The target is a LAGLIDADG homing endonuclease from Cytophagales: MILGFLFKKMPLRKQVSYLQKKGIMLGTRLKGGRTIYIYMLRNLFVEVYFKDDNTNETPEKLNILRGLHTLNEYLEKEFKTTF

The starting design is a 67-residue minibinder: SEFEEMFKGLSLDELNAKLAELAELVIKYRGAKRDGKDPKAVTGMNPADYKSTLEAGEVLERMYHAN

Backbone model:
């Protein structure tokens, strides 16, 4: 709970290290030839891009979605953009 | 609600694991629709089941926040 605010303030590499240690990997999705990795940390859903689509490589960016409804709406919009 | 009774007595770790389970279903459901596949064939959920899954997730999030 308290970690949600602090997590958002962490540097990217520390955020991803924390996700890999304390988060739950939910799965992946494809976008533009890239594999996006999706983690859950409490009620945060975090998409992570890794160099070469490899979780052992440098994280490039992430996107934080708060709550399951936000995740659902986000994925719905992503689907419409693809079509 | 029936979801609150269903999740009653679960630990924070168990609530967290159940939320992850539901979120995984959401990702699979939406992925199936994106790919032109039948979400029910991929996830076992029809649209009503999917709506219930989202509702259950809200309950889990509230129960997790409560403690």
């Amino acid at each position: 709970m308290i970690l949600g605010f602090l997590f958002k303030k962490m540097p990217l590499r520390k955020q991803v290290s924390y996700l890999q240690k304390k988060g739950i990997m939910l799965g992946t999705r494809l976008k533009g030839g890239r594999t996006i990795y999706i983690y859950m940390l409490r009620n945060l859903f975090v998409e992570v891009y890794f160099k070469d689509d490899n979780t052992n490589e440098t994280p490039e960016k992430l996107n934080i979605l708060r709550g399951l409804h936000t995740l659902n709406e986000y994925l719905e919009k992503e689907f419409k953009t693809t079509f | 609600s029936e979801f609150e009774e269903m999740f009653k007595g679960l630990s924070l770790d168990e609530l967290n694991a159940k939320l992850a389970e539901l979120a995984e279903l959401v990702i699979k459901y939406r992925g199936a629709k994106r790919d032109g596949k039948d979400p029910k064939a991929v996830t076992g959920m029809n649209p009503a089941d999917y709506k219930s899954t989202l509702e259950a997730g809200e309950v889990l999030e509230r129960m997790y926040h409560a403690n």

The site centres on a hydrophobic patch of the target, where the strand residues Ile24, Leu26, Ile38, Met40 and Phe45 meet a helix carrying Leu68, Asn72, Leu75, Glu76 and Phe79. Nearby target loops supply Arg42, Asn43 and Gly67. The binder covers this surface with its second and fourth helices.

Every structure here is computed, and each outcome is a model's judgement of the interface, with nothing measured in a lab. Each round edits the baseline, meaning the best design so far, and is compared against it.

## Round 1: Positions 34 and 61

Arg34→Phe/Glu61→His is predicted to be very harmful. In the baseline, binder Arg34 rests against target Phe79, while binder Glu61 lies over target Gly67 and hydrogen-bonds to the backbone of Leu68. Histidine may be unable to keep that bond, but the variant cannot be placed reliably on the target, and either edit could be responsible.

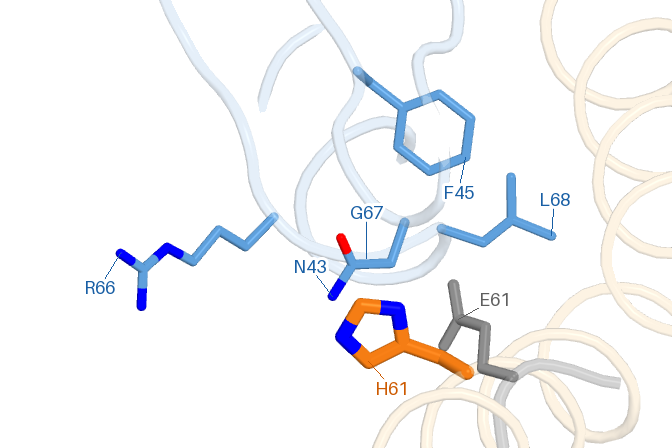
Glu61→His, with the old side chain in gray, the new one in orange, and target residues including Gly67 and Leu68 in blue. Only one of the repeated predictions is pictured each time, with dashes for its possible hydrogen bonds; a bond that most other predictions lack is treated as absent in the text.

## Round 2: Positions 16 and 24

Asn16→Trp/Glu24→Val brings a large predicted loss. Both original residues sit on the binder's second helix, with Asn16 grazing target Ile24, Met40 and Arg42, and Glu24 grazing target Leu26. Such light contacts do not explain the loss, and the variant has no trustworthy pose to inspect.

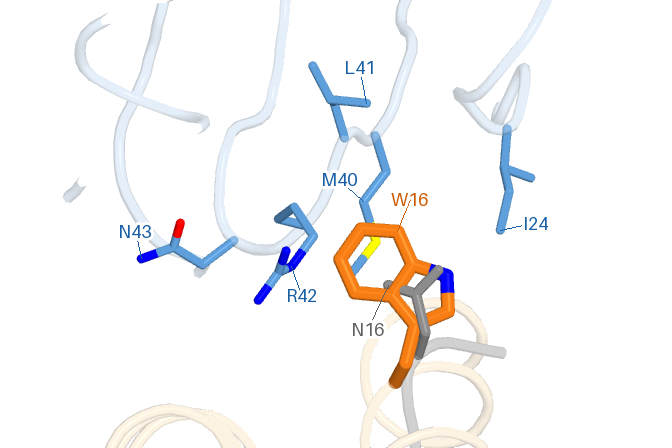
Asn16→Trp beside target Ile24, Met40 and Arg42.

## Round 3: Positions 16 and 20

Asn16→Trp/Ala20→Gln is also predicted to do serious harm. Binder Ala20 tucks its methyl group against target Ile24 and Met40, which binder Asn16 also approaches. Two larger side chains may crowd this spot, though the variant's placement is too uncertain to confirm it.

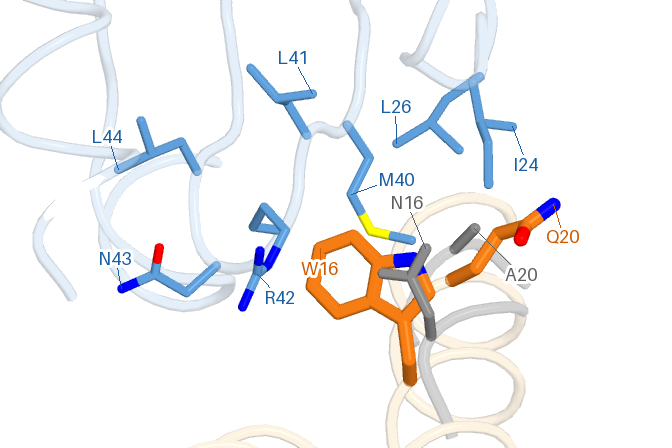
Asn16→Trp/Ala20→Gln with target Ile24, Leu26, Met40 and Arg42.

## Round 4: Positions 16 and 54

A large predicted loss follows Asn16→Glu/Leu54→Val. Unlike the peripheral Asn16, binder Leu54 is well seated, reaching from the fourth helix to target Leu68, His69 and Asn72. Valine is shorter and less comfortable in a helix, so it may loosen that packing. No dependable complex emerges, and this round cannot separate the edits.

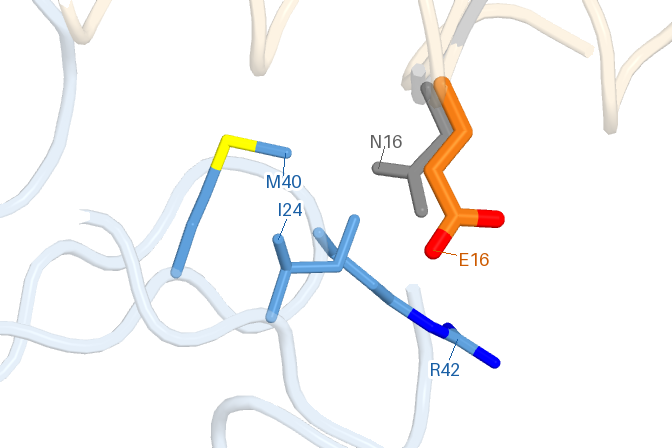
Asn16→Glu, laid onto the earlier design's pose, near target Ile24, Met40 and Arg42.

## Round 5: Positions 23 and 27

Ala23→Leu/Ile27→Val is predicted to be very harmful. Binder Ala23 faces target Phe45, and binder Ile27 nests among target Leu26, Ile38, Leu71 and Leu75. Both replacements are hydrophobic, yet the variant finds no convincing pose, which suggests that shape matters at one or both positions.

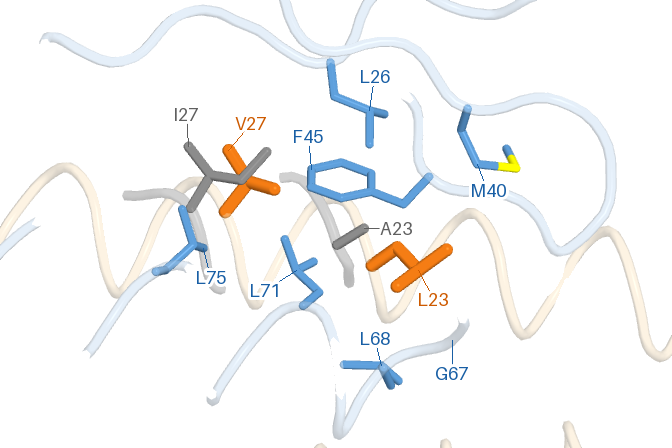
Ala23→Leu/Ile27→Val among target Leu26, Phe45, Leu71 and Leu75.

## Round 6: Position 16

On its own, Asn16→Ile is a predicted loss. Isoleucine makes fuller contact than asparagine, settling against target Met40, Arg42 and Asn43. Other contacts shift too: some form, but binder Ala20 leaves target Ile24 and binder Tyr64 leaves target Arg42. The closer local fit may come at these residues' expense.

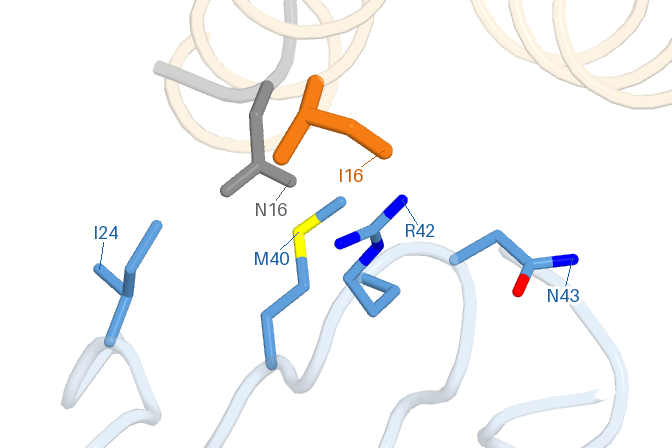
Asn16→Ile with target Ile24, Met40, Arg42 and Asn43.

## Round 7: Position 50

Tyr50→Ser gives a large predicted loss, so the starting design is still the baseline. Binder Tyr50 both leans on target Asn72 and hydrogen-bonds to it. Serine keeps a hydroxyl but probably lacks the reach and bulk to stand in for the ring, although there is no reliable pose to check.

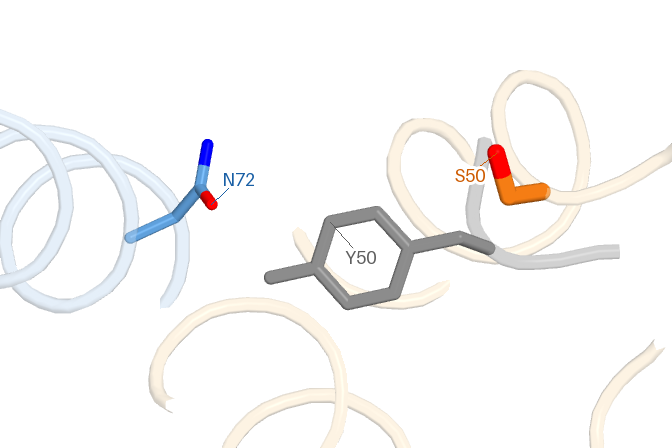
Tyr50→Ser, overlaid on the earlier design's pose, with target Asn72.

## Round 8: Position 24

Glu24→Arg is predicted to be very helpful and enters the baseline. Where glutamate only brushes target Leu26, arginine lies against it and hydrogen-bonds to the backbone of target Met25 and Leu26. Arginine can donate hydrogen bonds to a strand's carbonyl oxygens, as glutamate cannot, which likely explains the gain. It comes despite a lost salt bridge between binder Arg30 and target Glu76.

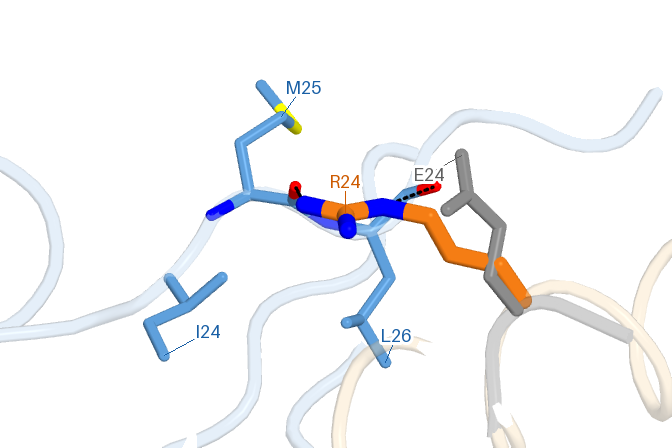
Glu24→Arg alongside target Ile24, Met25 and Leu26.

## Round 9: Position 16

Asn16→Glu alone is predicted to be harmless, leaving things about the same, and is not kept. Glutamate turns a glancing touch on target Ile24 into firmer contact, to no evident benefit. This points to Leu54→Val as the likelier problem in round 4, although the baseline has since changed.

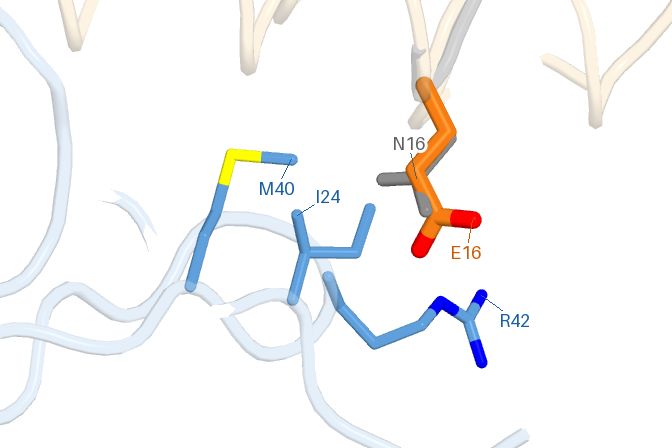
Asn16→Glu near target Ile24, Met40 and Arg42.

## Round 10: Positions 58 and 61

With Glu58→Phe/Glu61→Met, the predicted loss is large. Binder Phe58 meets target His69 more fully than glutamate does. Binder Met61 still covers target Gly67 but gives up the hydrogen bond to the Leu68 backbone, and binder Arg30 loses its bond to target Asn72. Added hydrophobic contact seems a poor trade for those bonds, though neither edit is tested alone.

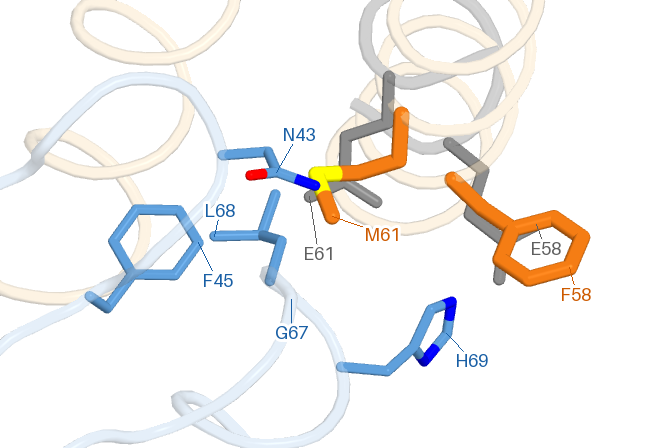
Glu58→Phe/Glu61→Met with target Gly67, Leu68 and His69.

## Round 11: Positions 16 and 64

Asn16→Ile/Tyr64→Ile is a predicted gain, and both edits carry forward. The contacts say little about why: binder Ile16 only skims the target, Ile64 rests on target Arg42 just as tyrosine does, and binder His65 picks up target Met1. Since Asn16→Ile alone is harmful in round 6, the gain may depend on Ile64 or on the changed background.

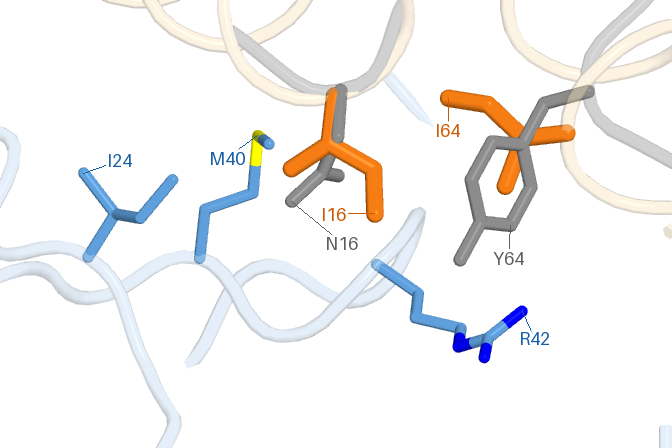
Asn16→Ile/Tyr64→Ile with target Ile24, Met40 and Arg42.

## Round 12: Positions 24 and 31

Arg24→Trp/Gly31→Trp is predicted to be very harmful. Binder Trp24 covers target Leu26 and Gly27 but lacks arginine's bond to the target Met25 backbone. Binder Gly31 hardly reaches target Phe79, whereas Trp31 presses on target Arg29 and Ile38. Binder Arg34 also ends up near target Arg29, so both charge repulsion and the missing bond could contribute.

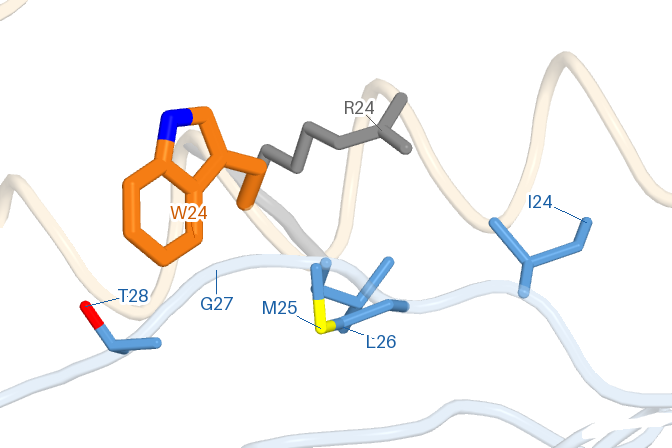
Arg24→Trp beside target Met25, Leu26 and Gly27.

## Round 13: Position 30

Arg30→Lys comes out as a predicted loss. In the baseline, arginine hydrogen-bonds to target Asn72 and lies along Leu75, Glu76 and Phe79. Lysine keeps target Leu75 and forms a salt bridge with Glu76, but lets go of Asn72 and Phe79. Covering this helix appears to matter more than pairing charges.

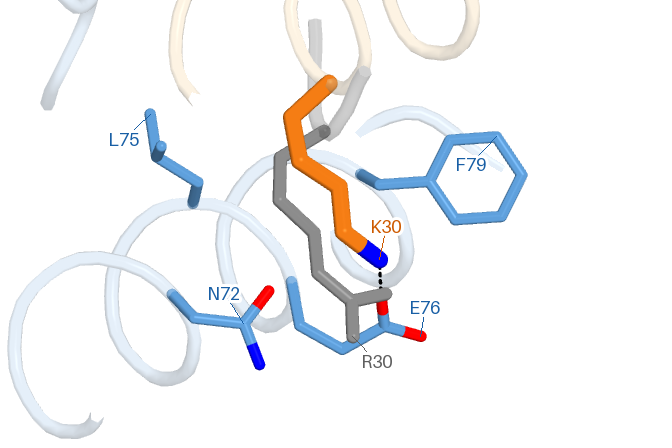
Arg30→Lys facing target Asn72, Leu75, Glu76 and Phe79.

## Round 14: Positions 64 and 67

Ile64→Tyr/Asn67→His is predicted to be harmful. The restored tyrosine adds a hydrogen bond to target Arg42, while the binder's terminal residue loses its faint touch there. Binder Glu61 and His65 also part from target Asn43 and Met1, respectively. The result fits a preference for isoleucine at position 64, without isolating it.

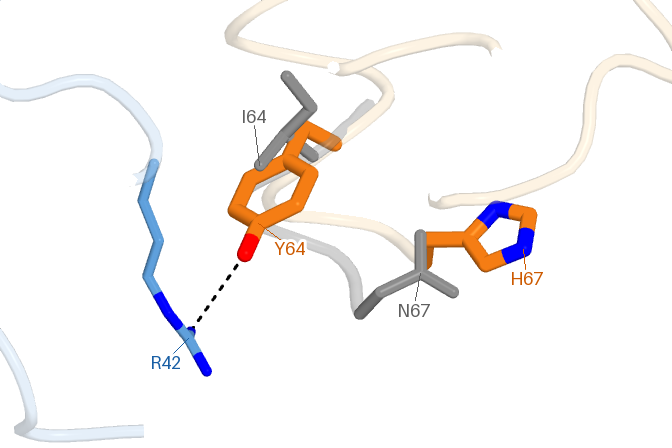
Ile64→Tyr/Asn67→His with target Arg42.

## Round 15: Positions 12 and 61

The prediction for Leu12→Glu/Glu61→Gln is a loss. Binder position 12 goes from grazing target Arg42 to forming a salt bridge with it. Binder Gln61 keeps the bond to the target Leu68 backbone and adds bonds to Asn43. These contacts look favorable and do not explain the outcome, though binder Val26 slips off target Asn72 and binder Arg30 off target Phe79.

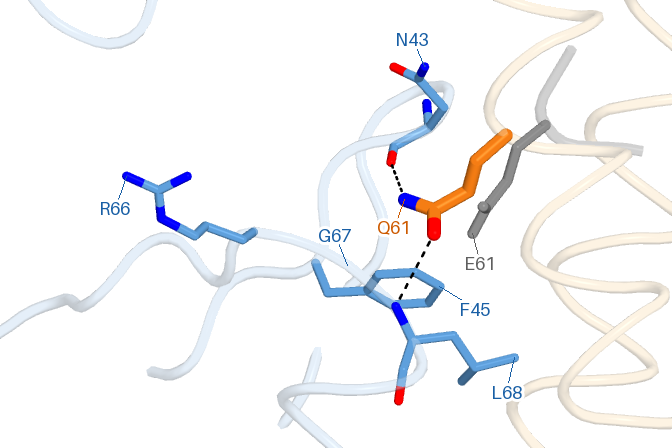
Glu61→Gln among target Asn43, Phe45, Gly67 and Leu68.

## Round 16: Position 61

Glu61→Phe by itself is predicted to be harmful. The ring sits against target Asn43, Arg66 and Gly67, and the residue's backbone bonds to Asn43, but the hydrogen bond to target Leu68 disappears. A carboxylate suits an exposed backbone NH at the start of a helix, and a ring probably cannot make up for it.

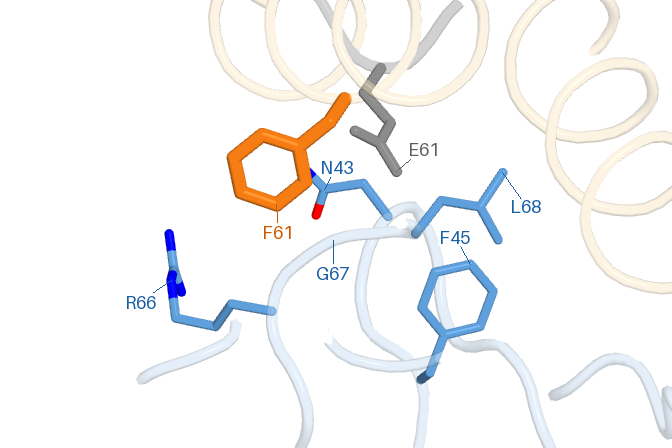
Glu61→Phe with target Asn43, Arg66, Gly67 and Leu68.

## Round 17: Positions 30 and 65

Arg30→Leu/His65→Glu is predicted to be helpful, and the pair joins the baseline. Binder Leu30 gives up arginine's hydrogen bond but still covers target Asn72, Leu75, Glu76 and Phe79, the breadth that lysine lacks. Binder Glu65 trades histidine's contact with target Met1 for a hydrogen bond to Asn43 and a salt bridge with Arg66. Either edit, or both, could supply the gain.

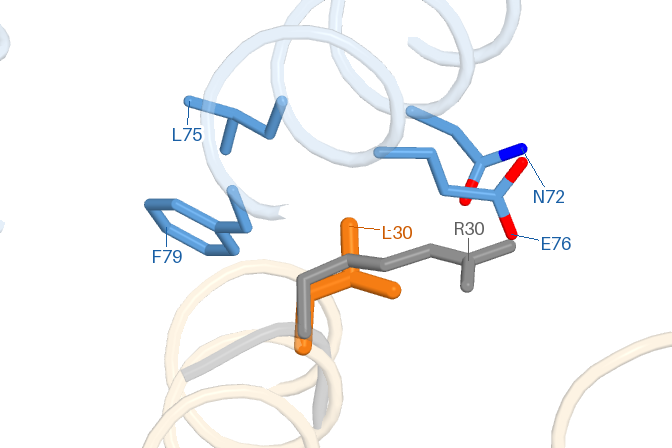
Arg30→Leu facing target Asn72, Leu75, Glu76 and Phe79.

## Round 18: Position 26

Val26→Tyr produces a large predicted loss. Valine fits against target Leu68 and Asn72, while tyrosine manages only a faint touch on Asn72. Binder Leu30, Leu54 and Ile64 also lose target Asn72, Leu68 and Arg42, respectively, as though the bulky ring were prying the surfaces apart.

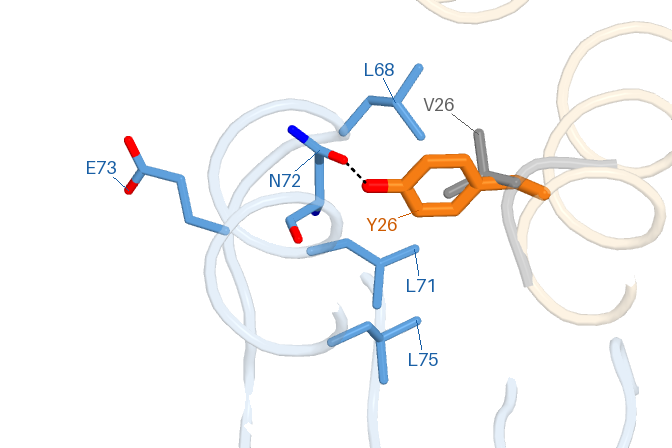
Val26→Tyr near target Leu68, Leu71, Asn72 and Leu75.

## Round 19: Positions 46 and 50

Asn46→Ser/Tyr50→Phe is predicted to be harmless but no real gain, so the baseline stands. Binder position 46 sits in a loop and makes no lasting target contact either way. Binder Phe50 replaces the hydrogen bond to target Asn72 with simple packing. Read alongside the serine in round 7, this suggests that the ring matters more than the hydroxyl.

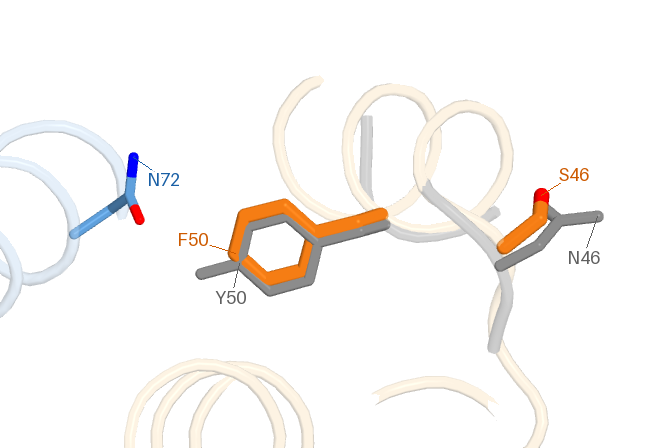
Asn46→Ser/Tyr50→Phe with target Asn72.

## What this target wants

The best design overall is the baseline from round 17: SEFEEMFKGLSLDELIAKLAELARLVIKYLGAKRDGKDPKAVTGMNPADYKSTLEAGEVLERMIEAN

It carries Asn16→Ile/Glu24→Arg/Arg30→Leu/Tyr64→Ile/His65→Glu, a large predicted gain over the start, and its interface is modelled with confidence.

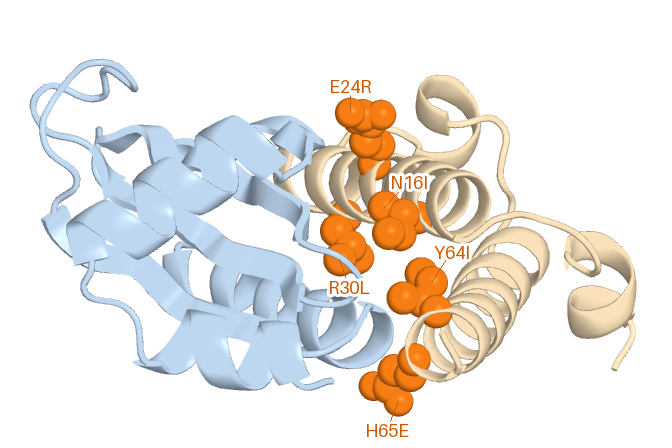
The whole final complex, with the target in pale blue, the binder in pale orange, and side chains that differ from the start as orange spheres.

The predictions favor a closely fitted hydrophobic centre. Binder Leu19, Ala20, Ala23 and Ile27 cover the target's strands, while binder Val26, Leu30 and Leu54 meet its helix. Binder position 30 appears to need broad contact more than charge, and position 50 does well with either tyrosine or phenylalanine against target Asn72.

Around that centre, they favor polar side chains that reach the target's backbone: binder Arg24 to target Met25, the clearest gain from a single edit, and binder Glu61 to target Leu68. Every variant replacing Glu61 fares worse. Binder Ile16 and Ile64 against target Arg42, and binder Glu65 opposite target Asn43 and Arg66, also belong to the favored design, though their support comes only from paired edits.

The predictions argue against a bulky ring at binder position 26, serine at 50, lysine at 30 and phenylalanine at 61. Paired edits also warn, less directly, against enlarging Ala20 or Ala23, shortening Ile27 or Leu54, and placing tryptophan at 16, 24 or 31. On this surface, extra local contact often comes with a predicted loss when existing packing or backbone hydrogen bonds give way.